The target is the cobalt chelatase CbiK from Lactobacillales.

Target sequence: MKSAILLASFGTTFKKTRELTIETIYQELKSAYPNWPIYQAYTSNIVRKRIQEHEGLTRLSPLEALQSLKAEGYQRVYIQPLHVINGSEVDKIYQARRETADQDFQVKIARPLLDIYEDYQDLLSVLDQDIQSLAQDEVMVYMAHGTQAPQFTSYVTLDYMLADKPAYVRCVESYPELEEDFIKDLRQKGIKTVHLRPLMLVAGDHAHNDMASEDPDSWQTQFENYGFHVMIHLEGLGEDPAIRQLYLKHLGELMEEDHAG

Starting nanobody, numbered sequentially along the chain: QVQLQESGGGLEQPGGSLRLSCATSGVIGNIYRMGWYRQAPGKQRELVATFNKRGKAKYADFVEGRFTISRDNAKNTVYLQMNGLRPEDTAVYYCHARVHVDDGEISLHYWGQGTQVTVSS

This is the structural model for those sequences.
Amino acid sequence: MKSAILLASFGTTFKKTRELTIETIYQELKSAYPNWPIYQAYTSNIVRKRIQEHEGLTRLSPLEALQSLKAEGYQRVYIQPLHVINGSEVDKIYQARRETADQDFQVKIARPLLDIYEDYQDLLSVLDQDIQSLAQDEVMVYMAHGTQAPQFTSYVTLDYMLADKPAYVRCVESYPELEEDFIKDLRQKGIKTVHLRPLMLVAGDHAHNDMASEDPDSWQTQFENYGFHVMIHLEGLGEDPAIRQLYLKHLGELMEEDHAG
Amino acid sequence: QVQLQESGGGLEQPGGSLRLSCATSGVIGNIYRMGWYRQAPGKQRELVATFNKRGKAKYADFVEGRFTISRDNAKNTVYLQMNGLRPEDTAVYYCHARVHVDDGEISLHYWGQGTQVTVSS
């Protein structure tokens, strides 16, 4: 059965970050599956348009990639999403399957970083490396993108599971947002240093502008206005080998399950 | 896909007041933050005030309690009430909207054409 792997991410306009995350995972997949054809797609039409216009780089959408693979005679495609959560971007991958799959063209879709309960446990184990190094008067505040989809609860769940650790998850564009009362509560607890890091595959626009900037609305400025020392970590999740291995694990589980079934 | 139209600028005396308006239209459902920026001649554009989706306002330090940002959801309009005007407030004031784009790391920025505020010296 002629089979391929499709690595599907949101994408990024930040070339260096793309190389440290998405392209590194691609190379790790090539090393793990040296006899498999491996392709890439980006779910964001805006990112695709911008990188084509500014870099001359063409990346297909999930639908275009699946249509191309089907036309080339592939009979089965395994897709690994590089998204953190399910939601509207991952739904584009599922929609592309609905528009292309039939009895002669099978499309199997792996989990994003967070889906089942074990995924949360796995991510927490990786994040613990950041957290265990913090001094007693320090905390980590992870900046997640957030979502308008029902899956905003994924970030709430992760934050809840961190309750006994000096770490928090807050979102830029949805609940749970960074609120003044939260900042004040950290001050009342005697915290003096706040570490900020994106809970996103790539450190892109939000990390540079909403987390680590001099904008009055940035998280850095908000914490500094309350007297905190702020330590900035401009590193996306995908820069961590342990995170990249979780995506490879999800793909491997999908392929093992499909072989058994 | 979002259109922003400012109004309410003009000439005023020190200590006076102006109310700027920013009407929004088009595909506005994904706007998660609106704000006002200003740009004086020879200076960089700077943030004046923001207003998030939950109604929380934030202000630049130079505002010193003199300006208030507010929203009328029924009219899809954001206001900047400017009191205690000073000559250094003279600038072109721009309405700005940030629009959520999928669950990715990018947001879109939309700007109005600006409205002139002049405070006599």

All structures and binding effects described here were computed, and none was measured.

The first round changed the binder's histidine 100 to leucine and aspartate 103 to serine, both in CDR3. His100 had lain against the target's Glu173 and hydrogen-bonded to it, while Asp103 had hydrogen-bonded to the target's Ser88 and Thr147. Predicted binding was weaker, and the starting design remained the running best. The variant had no reliable docked position. Leucine cannot hydrogen-bond through its side chain and serine has less reach than aspartate, so either mutation could have been responsible.

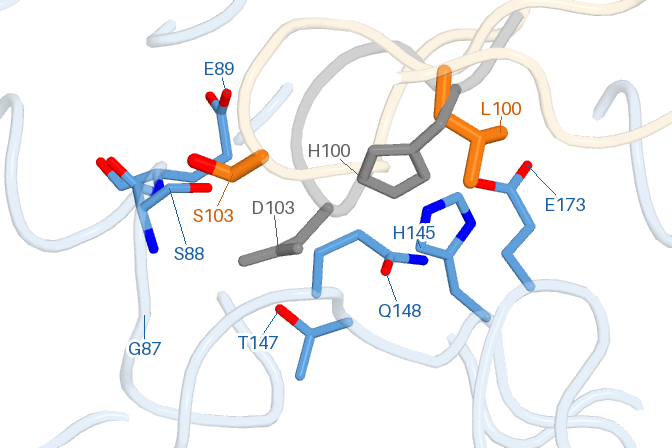
Histidine 100 to leucine and aspartate 103 to serine, overlaid on the earlier pose near the target's Ser88, Thr147 and Glu173, with old side chains gray, new ones orange and target residues blue. Dashes in these pictures mark polar contacts in a single prediction; the description keeps to bonds found in a majority of the models.

Round 2 changed arginine 54 to lysine in CDR2, where the arginine had rested on the target's Glu177 and formed a salt bridge with it. Computed binding went down, and no dependable pose emerged. Lysine kept the charge, so arginine's broader head group may have mattered in this version of the interface.

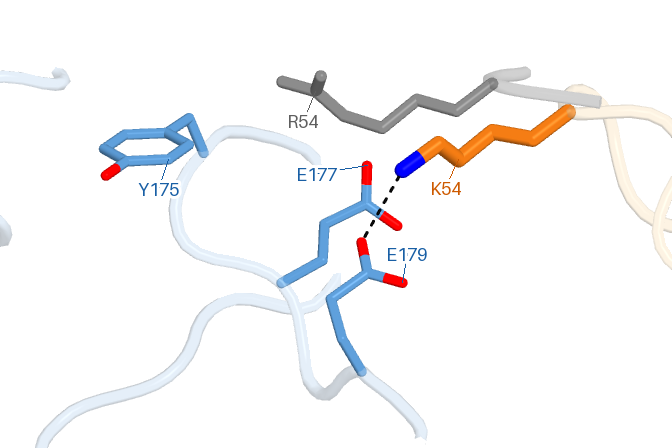
Arginine 54 to lysine, with the target's Tyr175, Glu177 and Glu179.

Round 3 changed arginine 33 to lysine in CDR1. The arginine had formed salt bridges with the target's Asp210 and Asp217. The mutation was predicted to be tolerated, with no clear gain, and was not carried forward. Lys33 made the same salt bridges, suggesting that a long, positive side chain was enough here. Elsewhere, the binder's Ser107 gained a hydrogen bond to the target's Asp205, and its Asp102 lost a salt bridge to the target's Lys92.

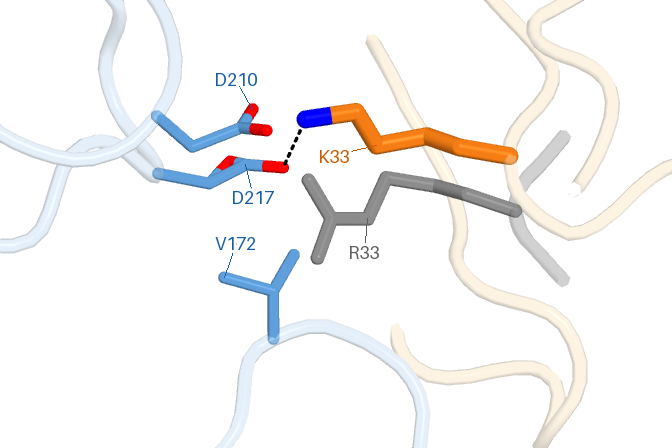
Arginine 33 to lysine, with the target's Val172, Asp210 and Asp217.

Round 4 combined tyrosine 32 to leucine in CDR1 with arginine 98 to aspartate in CDR3. Tyr32 had leaned on the target's Glu173, and Arg98 had paired with the target's Asp210. The combination was predicted to be damaging, and the complex could not be modelled with confidence. Placing a carboxylate opposite Asp210 would plausibly turn attraction into repulsion, although the loss of the tyrosine may also have contributed.

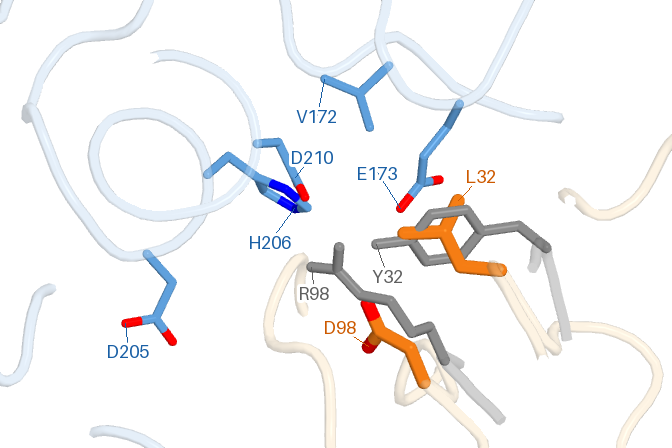
Tyrosine 32 to leucine and arginine 98 to aspartate, with the target's Glu173, Asp205 and Asp210.

In round 5, the mutations were tyrosine 32 to phenylalanine and leucine 108 to phenylalanine. The tyrosine had touched the target's Glu173, and the CDR3 leucine had made hydrophobic contact with the target's Ile46. Predicted affinity decreased, and the binder's placement became uncertain. The missing hydroxyl at position 32 or the added bulk at 108 might explain this, but the round could not separate them.

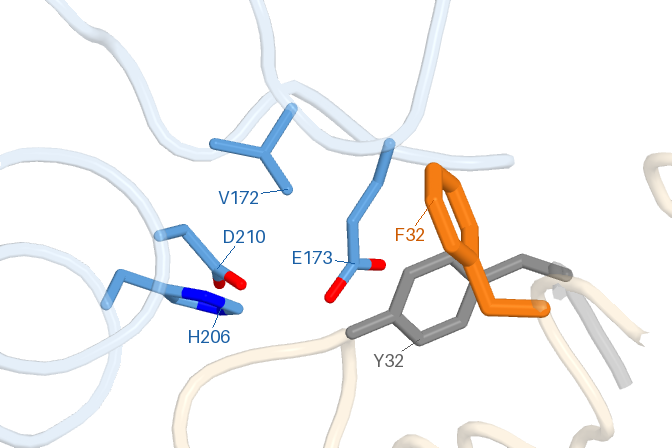
Tyrosine 32 to phenylalanine, with the target's Val172, Glu173, His206 and Asp210.

Round 6 changed serine 107 to glutamate. This CDR3 serine had hydrogen-bonded through its backbone to the helical target residue Asp205. The mutation was predicted to weaken binding and gave no trustworthy pose. A backbone bond can survive a change of side chain, so the likelier problem was a longer, negative group near the target's Asp205 and Asp210.

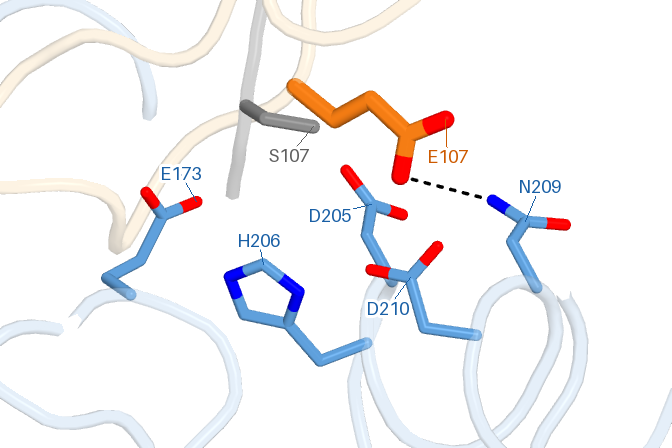
Serine 107 to glutamate, with the target's Asp205, His206, Asn209 and Asp210.

Round 7 tested tyrosine 32 to histidine, replacing the ring that had lain against the target's Glu173. Computed binding fell, with no well-defined complex to inspect. Histidine is also aromatic and polar, but its smaller ring may have covered this surface less well.

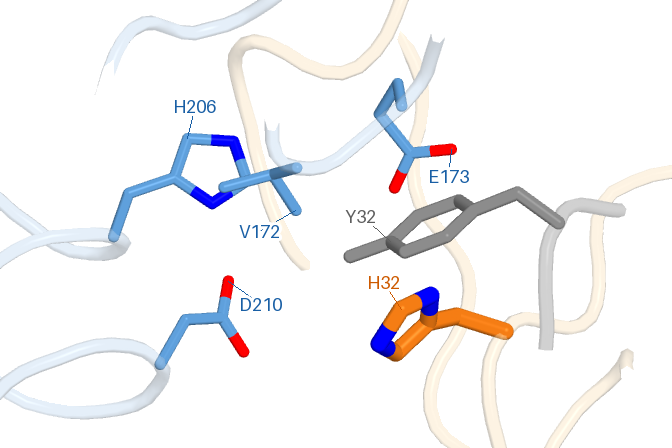
Tyrosine 32 to histidine, with the target's Val172, Glu173, His206 and Asp210.

Round 8 paired arginine 54 to asparagine with aspartate 102 to alanine. Arg54 had formed a salt bridge with the target's Glu177. Asp102, in CDR3, had formed one with the target's Lys92 while sitting close to the like-charged Glu89. Predicted binding was weaker, and the variant did not dock convincingly. Both replacements gave up a salt bridge, which may have outweighed any relief of repulsion from Glu89.

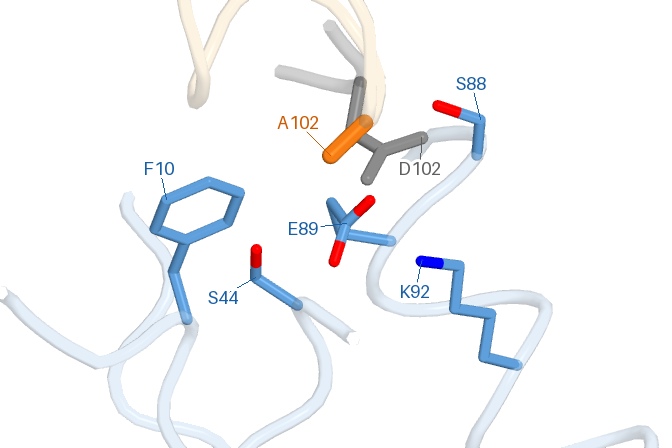
Aspartate 102 to alanine, overlaid on the earlier pose near the target's Phe10, Glu89 and Lys92.

Round 9 brought arginine 33 to asparagine together with glycine 104 to methionine. Arg33 had engaged the target's Asp210 and Asp217, and the backbone of Gly104, in CDR3, had hydrogen-bonded to the target's His145. The pair was predicted to weaken binding, leaving the pose unresolved. Asparagine lacked the charge that lysine had preserved, and methionine may have crowded a spot where the backbone approached the target closely.

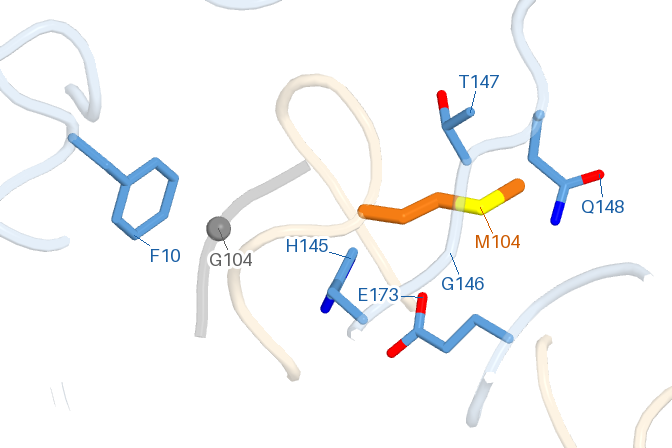
Glycine 104 to methionine, overlaid on the earlier pose near the target's Phe10, His145, Gly146 and Thr147.

Round 10 changed aspartate 102 to glycine and serine 107 to asparagine. The aspartate had touched the target's Glu89 and Lys92, and the serine's backbone had bonded to the target's Asp205. Predicted affinity dropped, and no reliable pose was found. Glycine removed the side-chain contacts and may have loosened CDR3, but the larger residue at 107 could equally have been at fault.

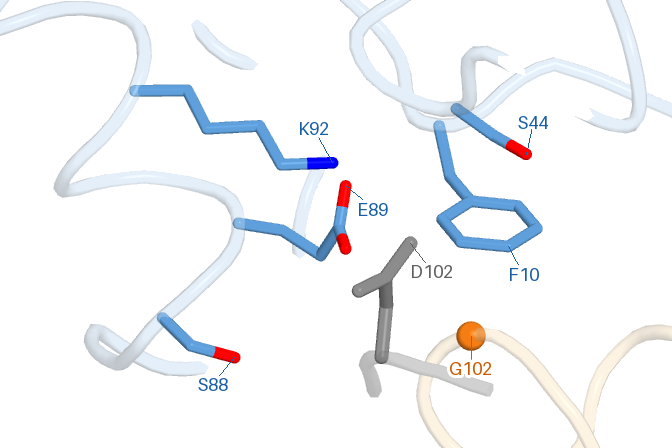
Aspartate 102 to glycine, with the target's Phe10, Ser44, Glu89 and Lys92.

Round 11 changed tyrosine 32 to glutamate, again at the contact with the target's Glu173. This was predicted to be damaging, and the docking was uncertain. Charge repulsion may have added to the cost, but neutral histidine had also fared poorly, so the shared cause was probably the loss of tyrosine's particular size and shape.

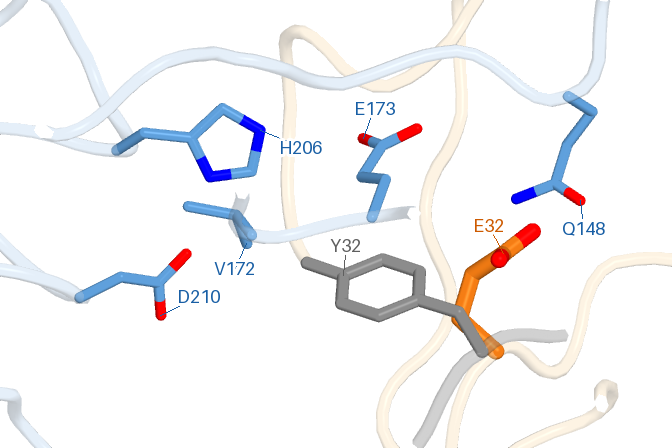
Tyrosine 32 to glutamate, with the target's Gln148, Val172, Glu173 and Asp210.

Round 12 combined arginine 54 to asparagine with aspartate 103 to serine. The old residues had supplied the salt bridge to the target's Glu177 and hydrogen bonds to its Ser88 and Thr147, respectively. Computed binding went down, without a credible pose, and the starting design was still the running best. Shorter, neutral side chains may have been unable to maintain these interactions, though neither mutation was tested alone.

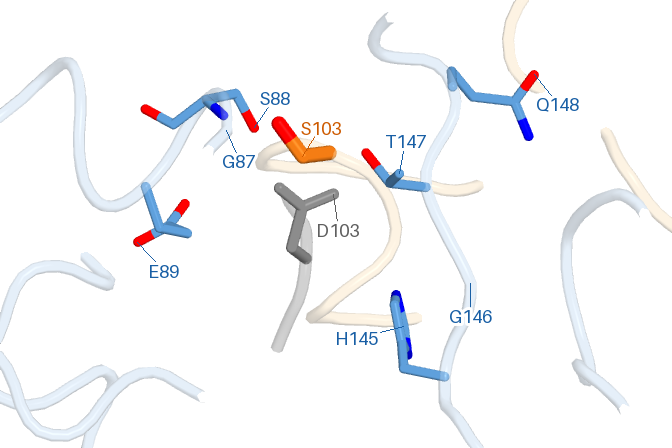
Aspartate 103 to serine, overlaid on the earlier pose near the target's Ser88, Thr147 and Gln148.

Round 13 changed aspartate 102 to glutamate and glutamate 105 to tyrosine. Asp102 had sat by the target's Glu89 and Lys92, and Glu105 had lain against the target's Phe10 and Val202. Predicted binding was much stronger, and this variant became the running best.

Glu102 no longer paired with Lys92 and was still near Glu89, but it now reached the target's Phe10, Ser44 and Ile46. It hydrogen-bonded to Ser44 and to the backbone of Asn45 and Ile46, where a helix begins and exposed amides typically welcome a carboxylate. Tyr105 nestled against the target's Phe10, Glu89 and His145, with a backbone hydrogen bond to His145. The binder's Asp103 gained a hydrogen bond to the backbone of the target's Gln148, and its Gly104 backbone gained one to the target's His206. Meanwhile, the binder's Val101, Ile106 and Lys58 lost contacts with the target's Ile46, Val47 and Gln222, respectively. Extra reach at 102 and an aromatic ring replacing a charge beside Phe10 were both plausible causes, and the credit belonged to the pair.

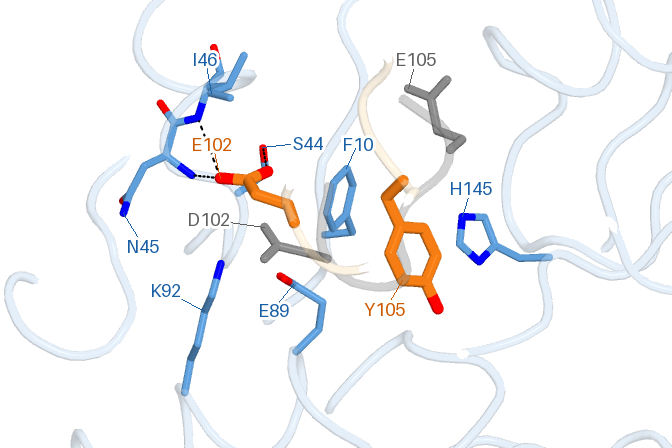
Aspartate 102 to glutamate and glutamate 105 to tyrosine, with the target's Phe10, Ser44, Asn45, Ile46, Glu89 and His145.

Round 14 changed arginine 33 to histidine in the new running best, where Arg33 had formed salt bridges with the target's Asp215 and Asp217. Predicted affinity decreased, and the mutation was dropped. His33 still touched and hydrogen-bonded to Asp217, but the salt bridges were gone. The binder's Tyr32 gained contact with the target's Val172, and its Lys58 lost contact with the target's Pro216. Histidine is short and mostly neutral, so the result supported a need for positive charge at position 33.

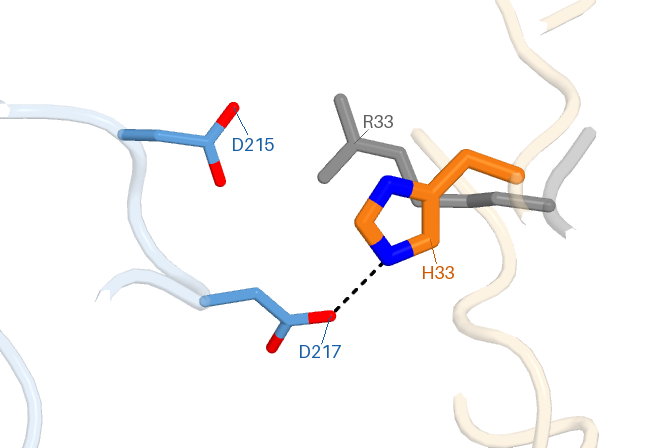
Arginine 33 to histidine, with the target's Asp215 and Asp217.

Round 15 tried glutamate 102 to serine with serine 107 to aspartate. Glu102 had touched the target's Phe10 and bonded to its Ser44, Asn45 and Ile46, whereas Ser107 had only grazed the target's Arg50, Asp205 and His206. Computed binding went down sharply, no dependable pose remained, and the running best was unchanged. Serine was probably too short to reach the helix end, and aspartate brought a negative charge toward Asp205, as glutamate had in round 6. Either or both could have caused the loss.

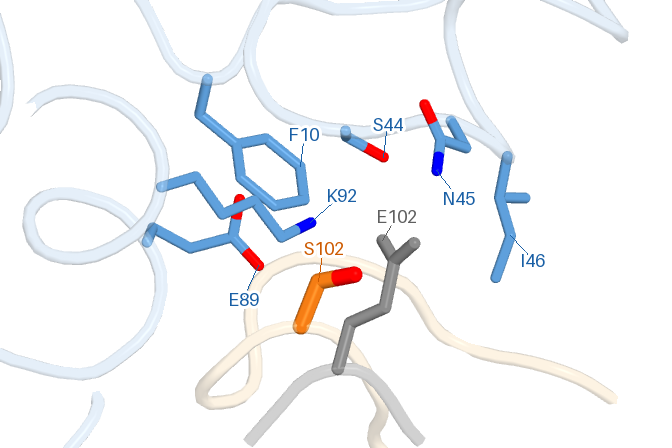
Glutamate 102 to serine, with the target's Phe10, Ser44, Asn45 and Ile46.

Round 16 changed threonine 50 to tyrosine in CDR2, where the threonine had only brushed the target's Asp217. The mutation was predicted to be advantageous and joined the running best. Tyr50 lay against the target's Pro216 and Asp217 and hydrogen-bonded to Asp217, so the larger side chain probably filled space that threonine had left open. The binder's Lys53 gained a hydrogen bond to the backbone of the target's Val172, while its Lys58 lost both its contact with Pro216 and a salt bridge to Asp217.

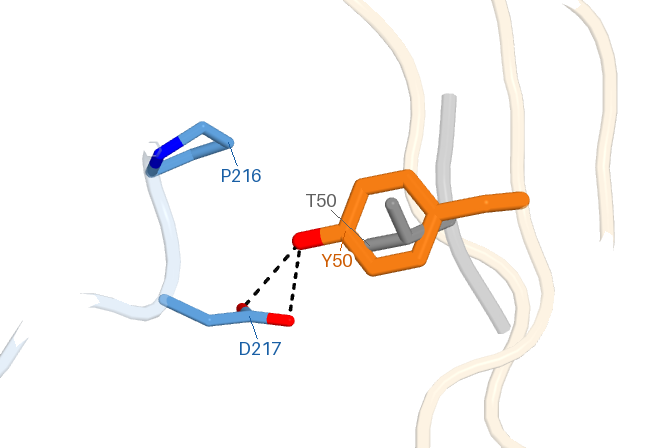
Threonine 50 to tyrosine, with the target's Pro216 and Asp217.

Round 17 combined arginine 54 to lysine with lysine 58 to phenylalanine. Arg54 had been forming salt bridges with the target's Glu177 and Glu179, and Lys58 had been left without a consistent partner. The pair was predicted to strengthen binding and became the running best.

Lys54 kept the salt bridges, and Phe58 settled against the target's Pro216 and Asp217. The binder's Tyr50 moved off Pro216 and exchanged its earlier hydrogen bond for bonds to the target's Asp215 and the backbone of Asp217. The binder's Tyr32 also gained contact with the target's Val172. An aromatic ring against proline was an appealing explanation, but Phe58 was never tested alone. Lys54 by itself had lowered predicted binding in round 2, so its effect may have depended on the surrounding residues.

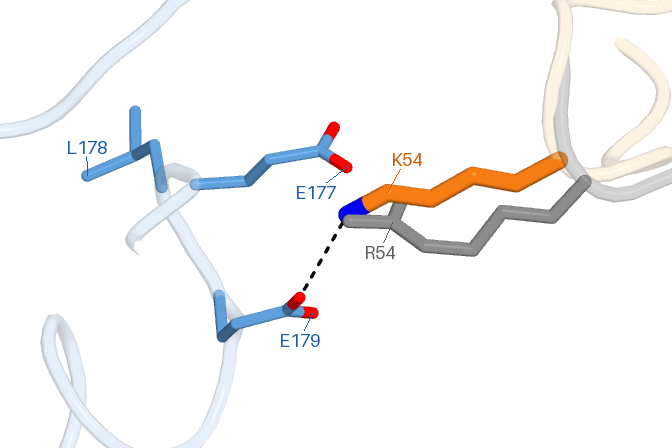
Arginine 54 to lysine, with the target's Glu177, Leu178 and Glu179.

The round 17 design was the best overall, with a confidently modelled interface and much stronger predicted binding than the start. It carried Tyr50, Lys54, Phe58, Glu102 and Tyr105.

Final sequence: QVQLQESGGGLEQPGGSLRLSCATSGVIGNIYRMGWYRQAPGKQRELVAYFNKKGKAFYADFVEGRFTISRDNAKNTVYLQMNGLRPEDTAVYYCHARVHVEDGYISLHYWGQGTQVTVSS

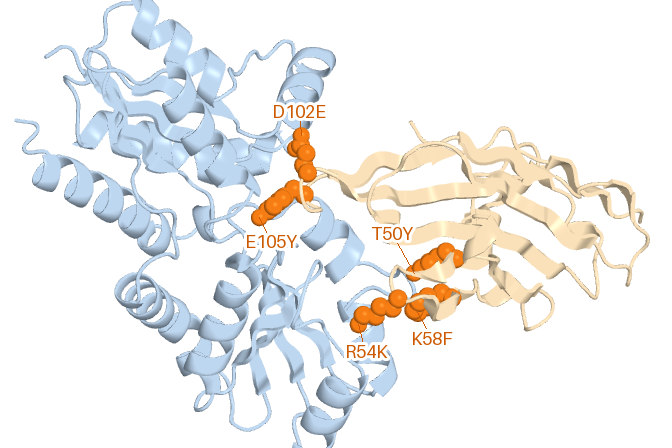
The whole final complex, with the target pale blue, the binder pale orange and the side chains that differ from the start as orange spheres.

For this target, the predictions favored a CDR3 with a long acidic side chain at 102, reaching the target's Ser44 to Ile46, together with tyrosine at 105 against its Phe10 and His145. The best design also retained His100 facing the target's Glu173, Asp103 and Gly104 along its loop from His145 to Gln148, and Ile106 against its Phe10 and Ile46, although none of these binder residues was tested alone.

The target's acidic surface favored positive binder residues: arginine or lysine at 33 near Asp210, Asp215 and Asp217, Arg98 near Asp205 and Asp210, and basic side chains at 53 and 54 near Glu177 and Glu179. The target's loop from Asp215 to Asp217 suited aromatic residues, namely Tyr50 and, in combination with Lys54, Phe58.

The predictions argued against replacing the binder's Tyr32, removing the charge at 33, or putting glutamate at 107. On evidence from paired mutations only, they also disfavored aspartate at 98 or 107, asparagine at 54, small neutral residues at 102 or 103, and bulk at 104.